Designing a nanobody against an archaeal adenylate kinase

The target was an adenylate kinase from Archaea: MEKILFTGPPGSGKGTQAKLLKKYGYIHLSSGDLIRNSKDSVIVDYRENGGYVKGKFLLDELIFKMLNEEISKFPENSKGYILDGFVRNIKQAKDAKKRRLLDKVFYFIINKNTSIERRMKRKEERTDDKPESMESRLEVYKKETEPILEYLKENFEFYSVDASHTIEEIHKEVKRILKLD

The starting binder was a 124-residue nanobody: DVQLVESGGGLVQPGGSLRLSCAYSGSTSGIDRMDWYRQAPGKERELVAGIVFGTGGRADSTNYADSVKGRFTISRDSAKNTVYLQMNSLKPEDTAVYYCNAWVLTGGLVDYYWGQGTQVTVSS

Folding the sequences together gives this model.
């Protein structure tokens, strides 16, 4: 059974790509969906008291328990699963390794120049964003993301995928890396 | 910055073999993967083969376009800073300019580097 993480910045299309692999026997497991659809009284209370929106402190263990419960329902011969919205900090990356939840990581990246170009076009559409503000957001993203990516690269099979292409082009590359027809 | 230099192209008969080399130099520590692309006259550049550099003691991972599976092999000699494309059982439709491409991942962002290309001609 293949244990895959899809990770990358918001808006990179990770969820769409994970859903496209369903026809090849992969099960898409979204952290957001698990939280939204949970009937666990602790999760319901967390959601209703605003903690879910803030990404609160107590969910890691509960999320991993729900994830393990979902995985335990898979047929023995399942192709695998794709985690989406998991591993958002170094602690979660270390937990995922300890729990043997992952073998492969796909990092959906935005080309450095493409990201700047998209932000500049948005500015022409009368946003308040300035070039300096975009560069500051990119620097914060790099600073927060780099340690996580370094850990993932050292501990799992790691594949970069250019998310600036079309949905179909990205899907074709993911299939090629996974050696799917 | 990373510099890529392709070599090994040439004229070959159908059924023949060639080995392409891509020497990489410069700030190479950030190279995440390298790919071979090709572009035939009047066509778009297409992926041929890729090699993802192994980390954490893992072996490199290779992948291929359907049109070349079983005929082409991508490999790396890290001591020589060189990626190879061994091309066997060449066909006229393999005629193209072959380009080496490197992905450099820094801080979650990618920069691409390209070589100048090397011509492969398969002539019956």

Residues are numbered sequentially along each chain, not by an antibody scheme. Every structure and binding effect here is a computed prediction, not a measurement.

The site centered on the target's strands around Ile109 and Phe158 to Asp162, flanked by charged helices. The nanobody's CDR3 lay across Ile109 and reached Lys112, CDR2 met the stretch from Lys153 to Tyr159, and CDR1 formed salt bridges with Lys153 and Glu173. Each variant was built on, and compared with, the best design so far, called the baseline.

1. With Asp32Leu, Val52Met and Leu109Glu present, the binder's hold was predicted to loosen sharply. No reliable pose emerged. Binder Asp32 had paired with target Lys153 and hydrogen-bonded to Ser160, neither of which leucine's side chain can do. The other changes disturbed residues resting on target Tyr159 and Lys112, so the cause remained open.

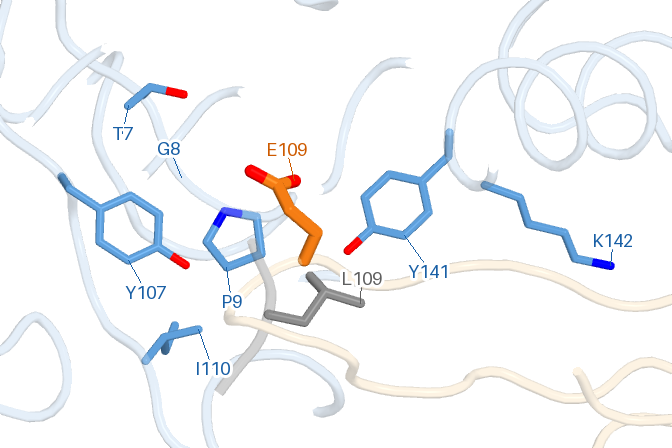
Leu109Glu near target Tyr107, Ile110 and Tyr141, with the old side chain gray, the new one orange and target residues blue. Only one of the repeated predictions is pictured each time, with dashes for its possible hydrogen bonds; the text counts only contacts that most of the models share.

2. Introducing Leu105Gln and Gly107Leu brought a steep decline in predicted binding. The complex could not be modelled with confidence. Binder Leu105 had nestled against target Tyr107, Ile109 and Phe158, a greasy patch probably ill suited to glutamine. Leucine may also have crowded the space at binder position 107.

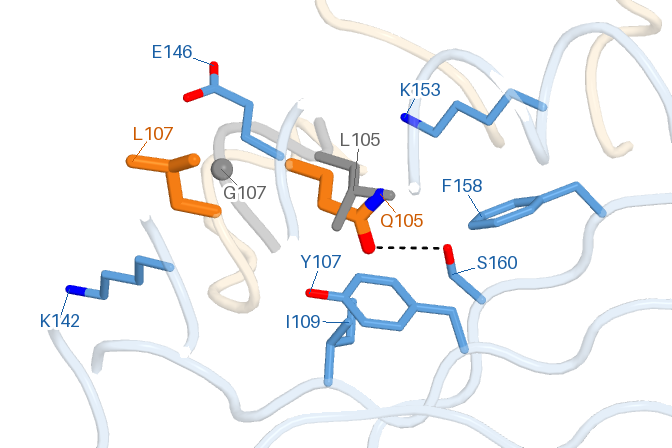
Leu105Gln and Gly107Leu among target Tyr107, Ile109, Lys142 and Phe158.

3. After Thr55Tyr and Gly108Phe, the modelled interface was plausibly more stable. In CDR2, Tyr55 gave up a hydrogen bond to target Lys153's backbone but lay against both Lys153 and Glu154. In CDR3, the new phenylalanine reached target Gly8, Pro9, Tyr107 and Tyr141, while its backbone paired with Ile110. Either ring could have helped by covering more surface, and this variant became the baseline.

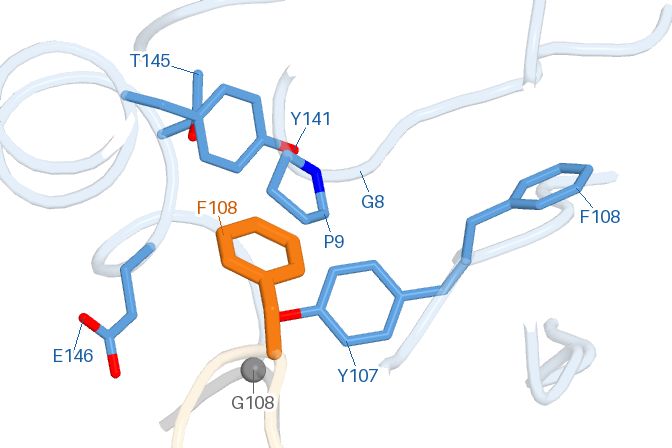
Gly108Phe beside target Gly8, Pro9, Tyr107 and Tyr141.

4. Once Arg33Ser, Gly56Asn and Arg58Lys were in place, the predicted grip weakened greatly. The binder had no dependable placement. Serine could not keep Arg33's salt bridge to target Glu173, and lysine may have been a poor substitute for Arg58 against the backbone of target Phe156. None of the changes was tested alone.

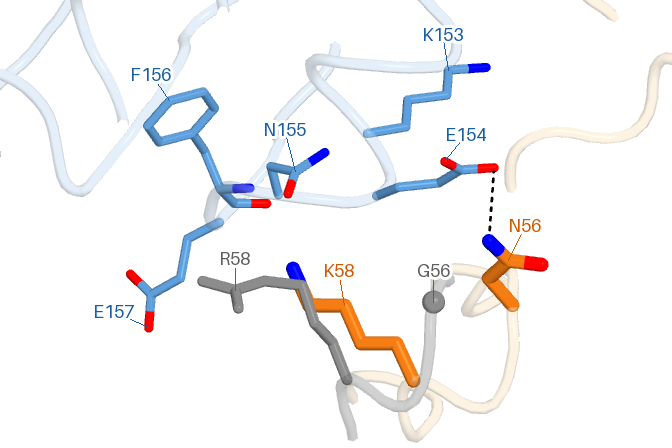
Arg58Lys and Gly56Asn along target Lys153 to Glu157.

5. Val110Ile alone produced a large drop in computed binding. Binder Val110 had sat against target Ile109 and Asn111, with backbone hydrogen bonds to Ile110 and Lys112. Isoleucine left no trustworthy pose to inspect, but its extra carbon may have been enough to disturb that close, strand-like pairing.

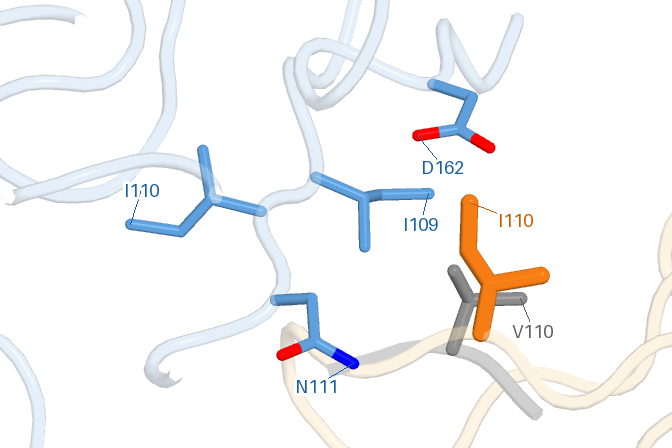
Val110Ile next to target Ile109, Ile110 and Asn111.

6. The interface after Val52Tyr, Phe108Met and Asp111Glu was predicted to be more stable. Where valine had only grazed the target, binder Tyr52 lay against Tyr159, Ser160 and Ile177 and hydrogen-bonded to Ser160's backbone. Met108 stayed against target Pro9 and Tyr141, and its backbone added hydrogen bonds to Tyr107 and Glu146. Glu111 preserved the salt bridge to target Lys112. All three changes were carried forward.

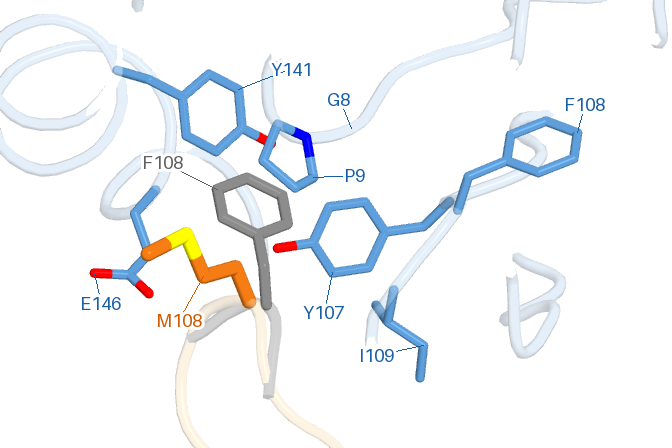
Phe108Met near target Pro9, Tyr107, Tyr141 and Glu146.

7. With Asp32Thr, Tyr55Ala and Trp103Phe, the binder's hold was expected to slacken severely. The model found no convincing pose. The changes removed the charge facing target Lys153, took away the ring resting on that lysine, and shrank the aromatic covering target Ile109 and Ser160 to Asp162. Any of these losses could have mattered.

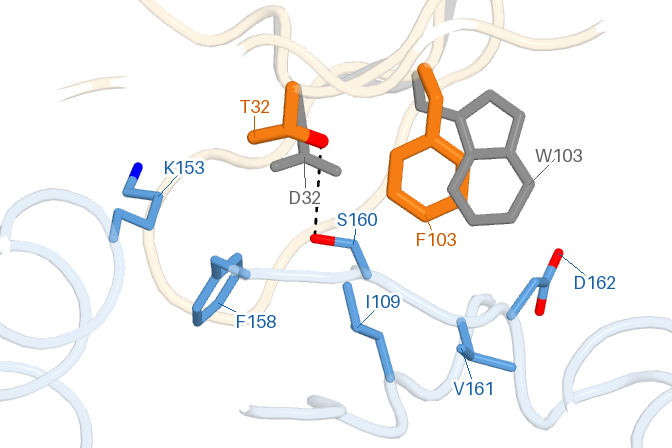
Trp103Phe and Asp32Thr near target Ile109, Lys153 and Ser160 to Asp162.

8. Introducing Trp103Arg gave a major decline in predicted binding. The arginine formed hydrogen bonds with target Ser160 and a salt bridge with Glu173, but lacked tryptophan's packing against Ile109, Val161 and Asp162. Binder Tyr112 also lost contact with target Asn111. The new polar bonds apparently could not replace a broad ring at the center of the interface.

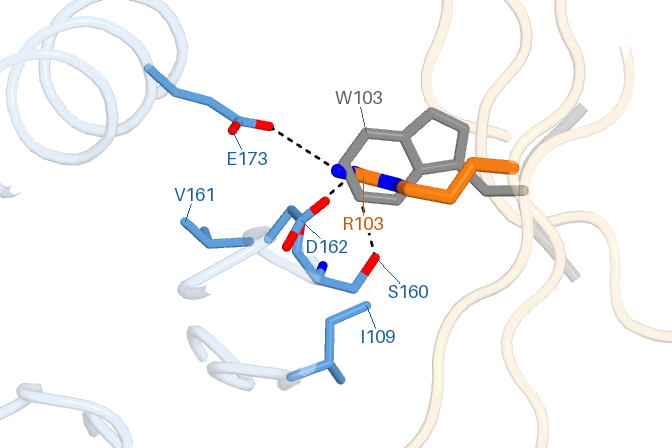
Trp103Arg with target Ile109, Ser160, Asp162 and Glu173.

9. After Tyr52Asn and Trp103Tyr, the modelled interface was plausibly far less stable. Its geometry was too uncertain to read. Both changes shrank binder side chains that had met target Ser160 and its neighbors, perhaps leaving that strand poorly covered.

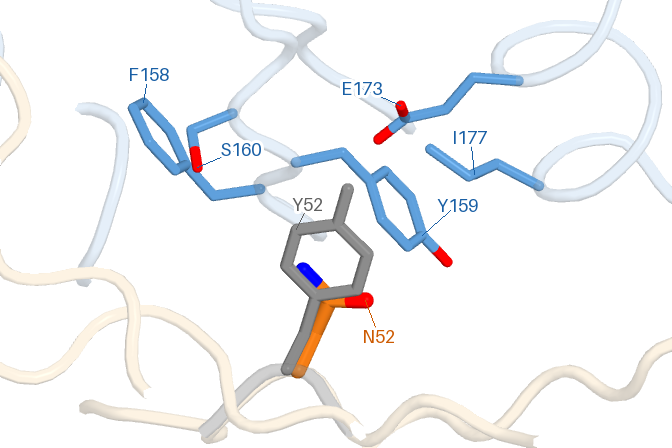
Tyr52Asn near target Tyr159, Ser160 and Ile177.

10. When Trp103Arg and Tyr112Thr were present, the computed hold loosened dramatically. Arg103 again bonded to target Ser160 and Glu173. Thr112 made no lasting contact, whereas the binder's tyrosine had touched target Asn111 and hydrogen-bonded to Asp162. Since the arginine alone had already cost so much, threonine's share was unclear.

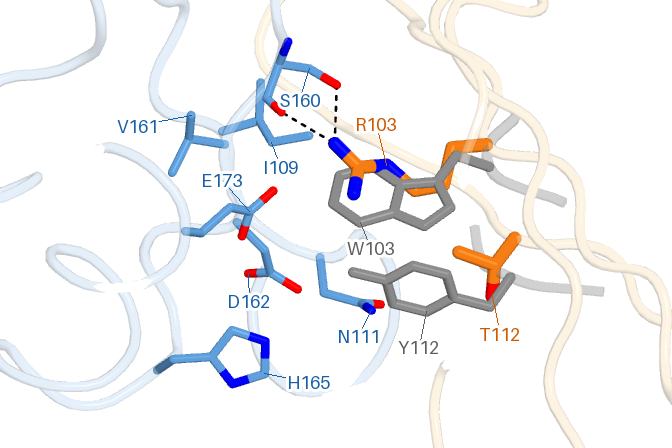
Trp103Arg and Tyr112Thr near target Asn111, Ser160, Asp162 and Glu173.

11. Tyr52Asn by itself lowered predicted binding. Asparagine still touched target Tyr159, but lost the contact with Ile177 and both the packing and hydrogen bond at Ser160. This supported a real role for the binder tyrosine's reach. The decline was milder than in variant 9, suggesting that Trp103Tyr had added harm there.

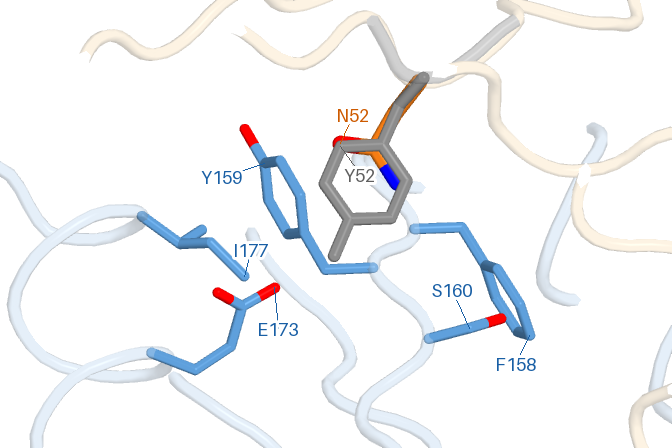
Tyr52Asn beside target Phe158, Tyr159, Ser160 and Ile177.

12. The modelled interface after Gly56Lys was plausibly more stable. Glycine, at this CDR2 position, had only brushed target Glu154. Lysine lay along that residue and formed salt bridges with it and Glu150, one helical turn away. A long, positive side chain seemed well matched to this acidic face, and the change joined the baseline.

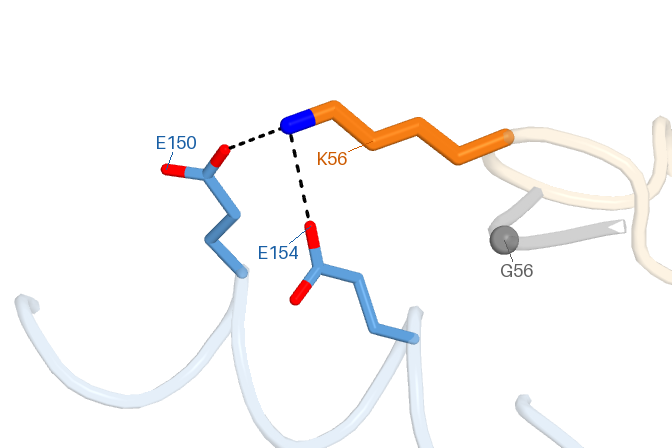
Gly56Lys with target Glu150 and Glu154, the old binder laid onto the new pose.

13. With Arg58Tyr present, the binder's hold was predicted to loosen markedly. Arginine had contacted target Glu154 and Phe156 and hydrogen-bonded to their backbones. Tyrosine kept Phe156 and picked up Asn155 and Glu157, but let go of Glu154. The contacts alone did not explain so large a drop, though a positive charge may matter where the target's helix ends among glutamates.

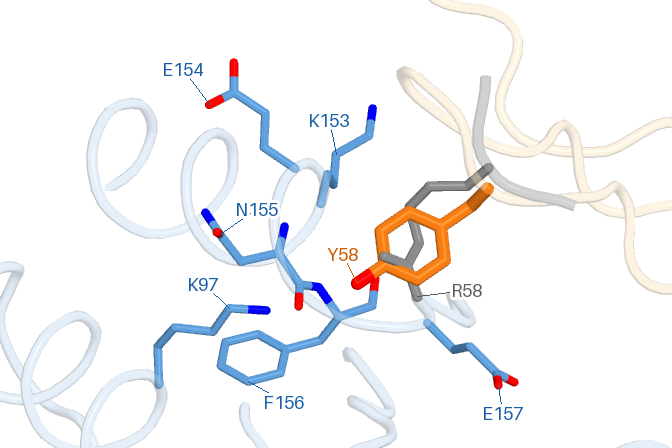
Arg58Tyr along target Glu154, Asn155, Phe156 and Glu157.

14. Introducing Tyr52Leu, Gly107Arg and Tyr112Ser led to much poorer computed binding. No credible pose remained. The binder lost the tyrosines that had hydrogen-bonded to target Ser160 and Asp162, and gained a bulky residue where its backbone had met target Tyr107. These effects could not be separated.

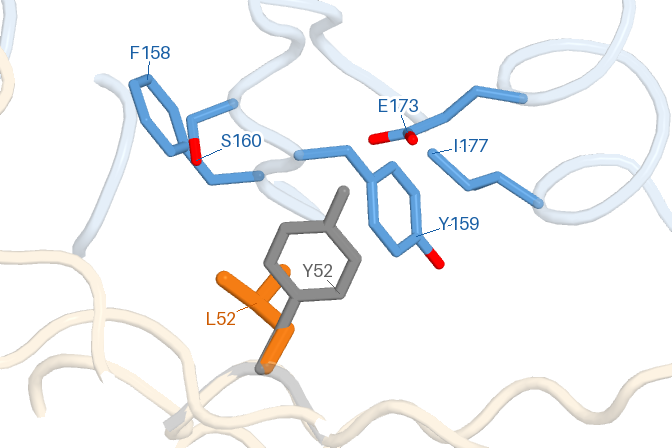
Tyr52Leu near target Tyr159, Ser160 and Ile177, the variant laid onto the earlier design's pose.

15. After Tyr52Ala and Gly107Ala, the interface was predicted to be much less stable. Binder Ala52 merely skimmed target Phe158 and Tyr159. Ala107 kept the backbone hydrogen bond to target Tyr107 and added contact with Lys142. Losing the tyrosine was the more visible problem, consistent with variant 11, though Gly107Ala may have contributed.

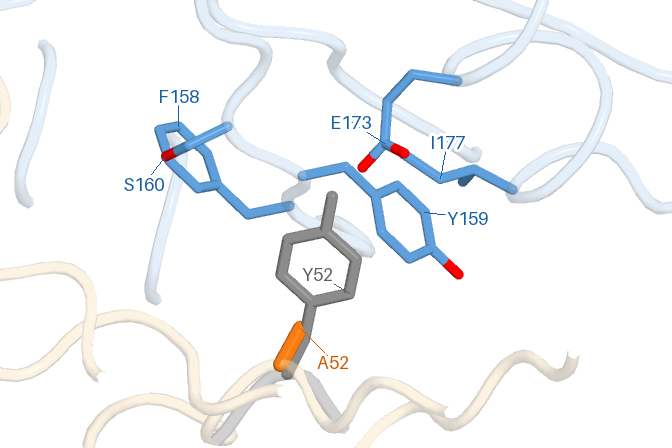
Tyr52Ala near target Phe158, Tyr159 and Ile177.

The best design overall was variant 12: DVQLVESGGGLVQPGGSLRLSCAYSGSTSGIDRMDWYRQAPGKERELVAGIYFGYKGRADSTNYADSVKGRFTISRDSAKNTVYLQMNSLKPEDTAVYYCNAWVLTGMLVEYYWGQGTQVTVSS

It differed from the start by Val52Tyr, Thr55Tyr, Gly56Lys, Gly108Met and Asp111Glu. Its predicted binding was far better, and its interface was modelled with confidence.

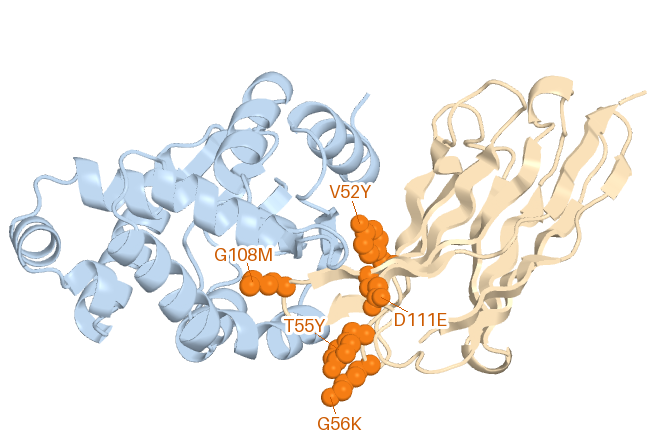
The whole final complex, with the target pale blue, the binder pale orange and side chains that differ from the start as orange spheres.

The predictions favored broad aromatic cover for the target's strands: binder Trp103 over Ile109, Val161 and Asp162, and Tyr52 spanning Tyr159, Ser160 and Ile177. They also favored a close CDR3 fit, with Val110 pairing its backbone to target Ile110 and Lys112. At the target's helix, they favored binder Lys56 facing Glu150 and Glu154, and Arg58 bonding to the backbone just beyond.

The evidence was less direct for positions changed only in groups. There, the favored designs had a sizeable hydrophobic residue at binder position 108 beside target Pro9, leucine at 105, glycine at 107, tyrosines at 55 and 112, and an acid at 111 facing target Lys112. They also kept binder Asp32 by target Ser160 and Arg33 by Glu173.

The predictions argued against shortening Tyr52, enlarging Val110, replacing Arg58 with tyrosine, or trading Trp103's packing for charge, even when that trade created a salt bridge.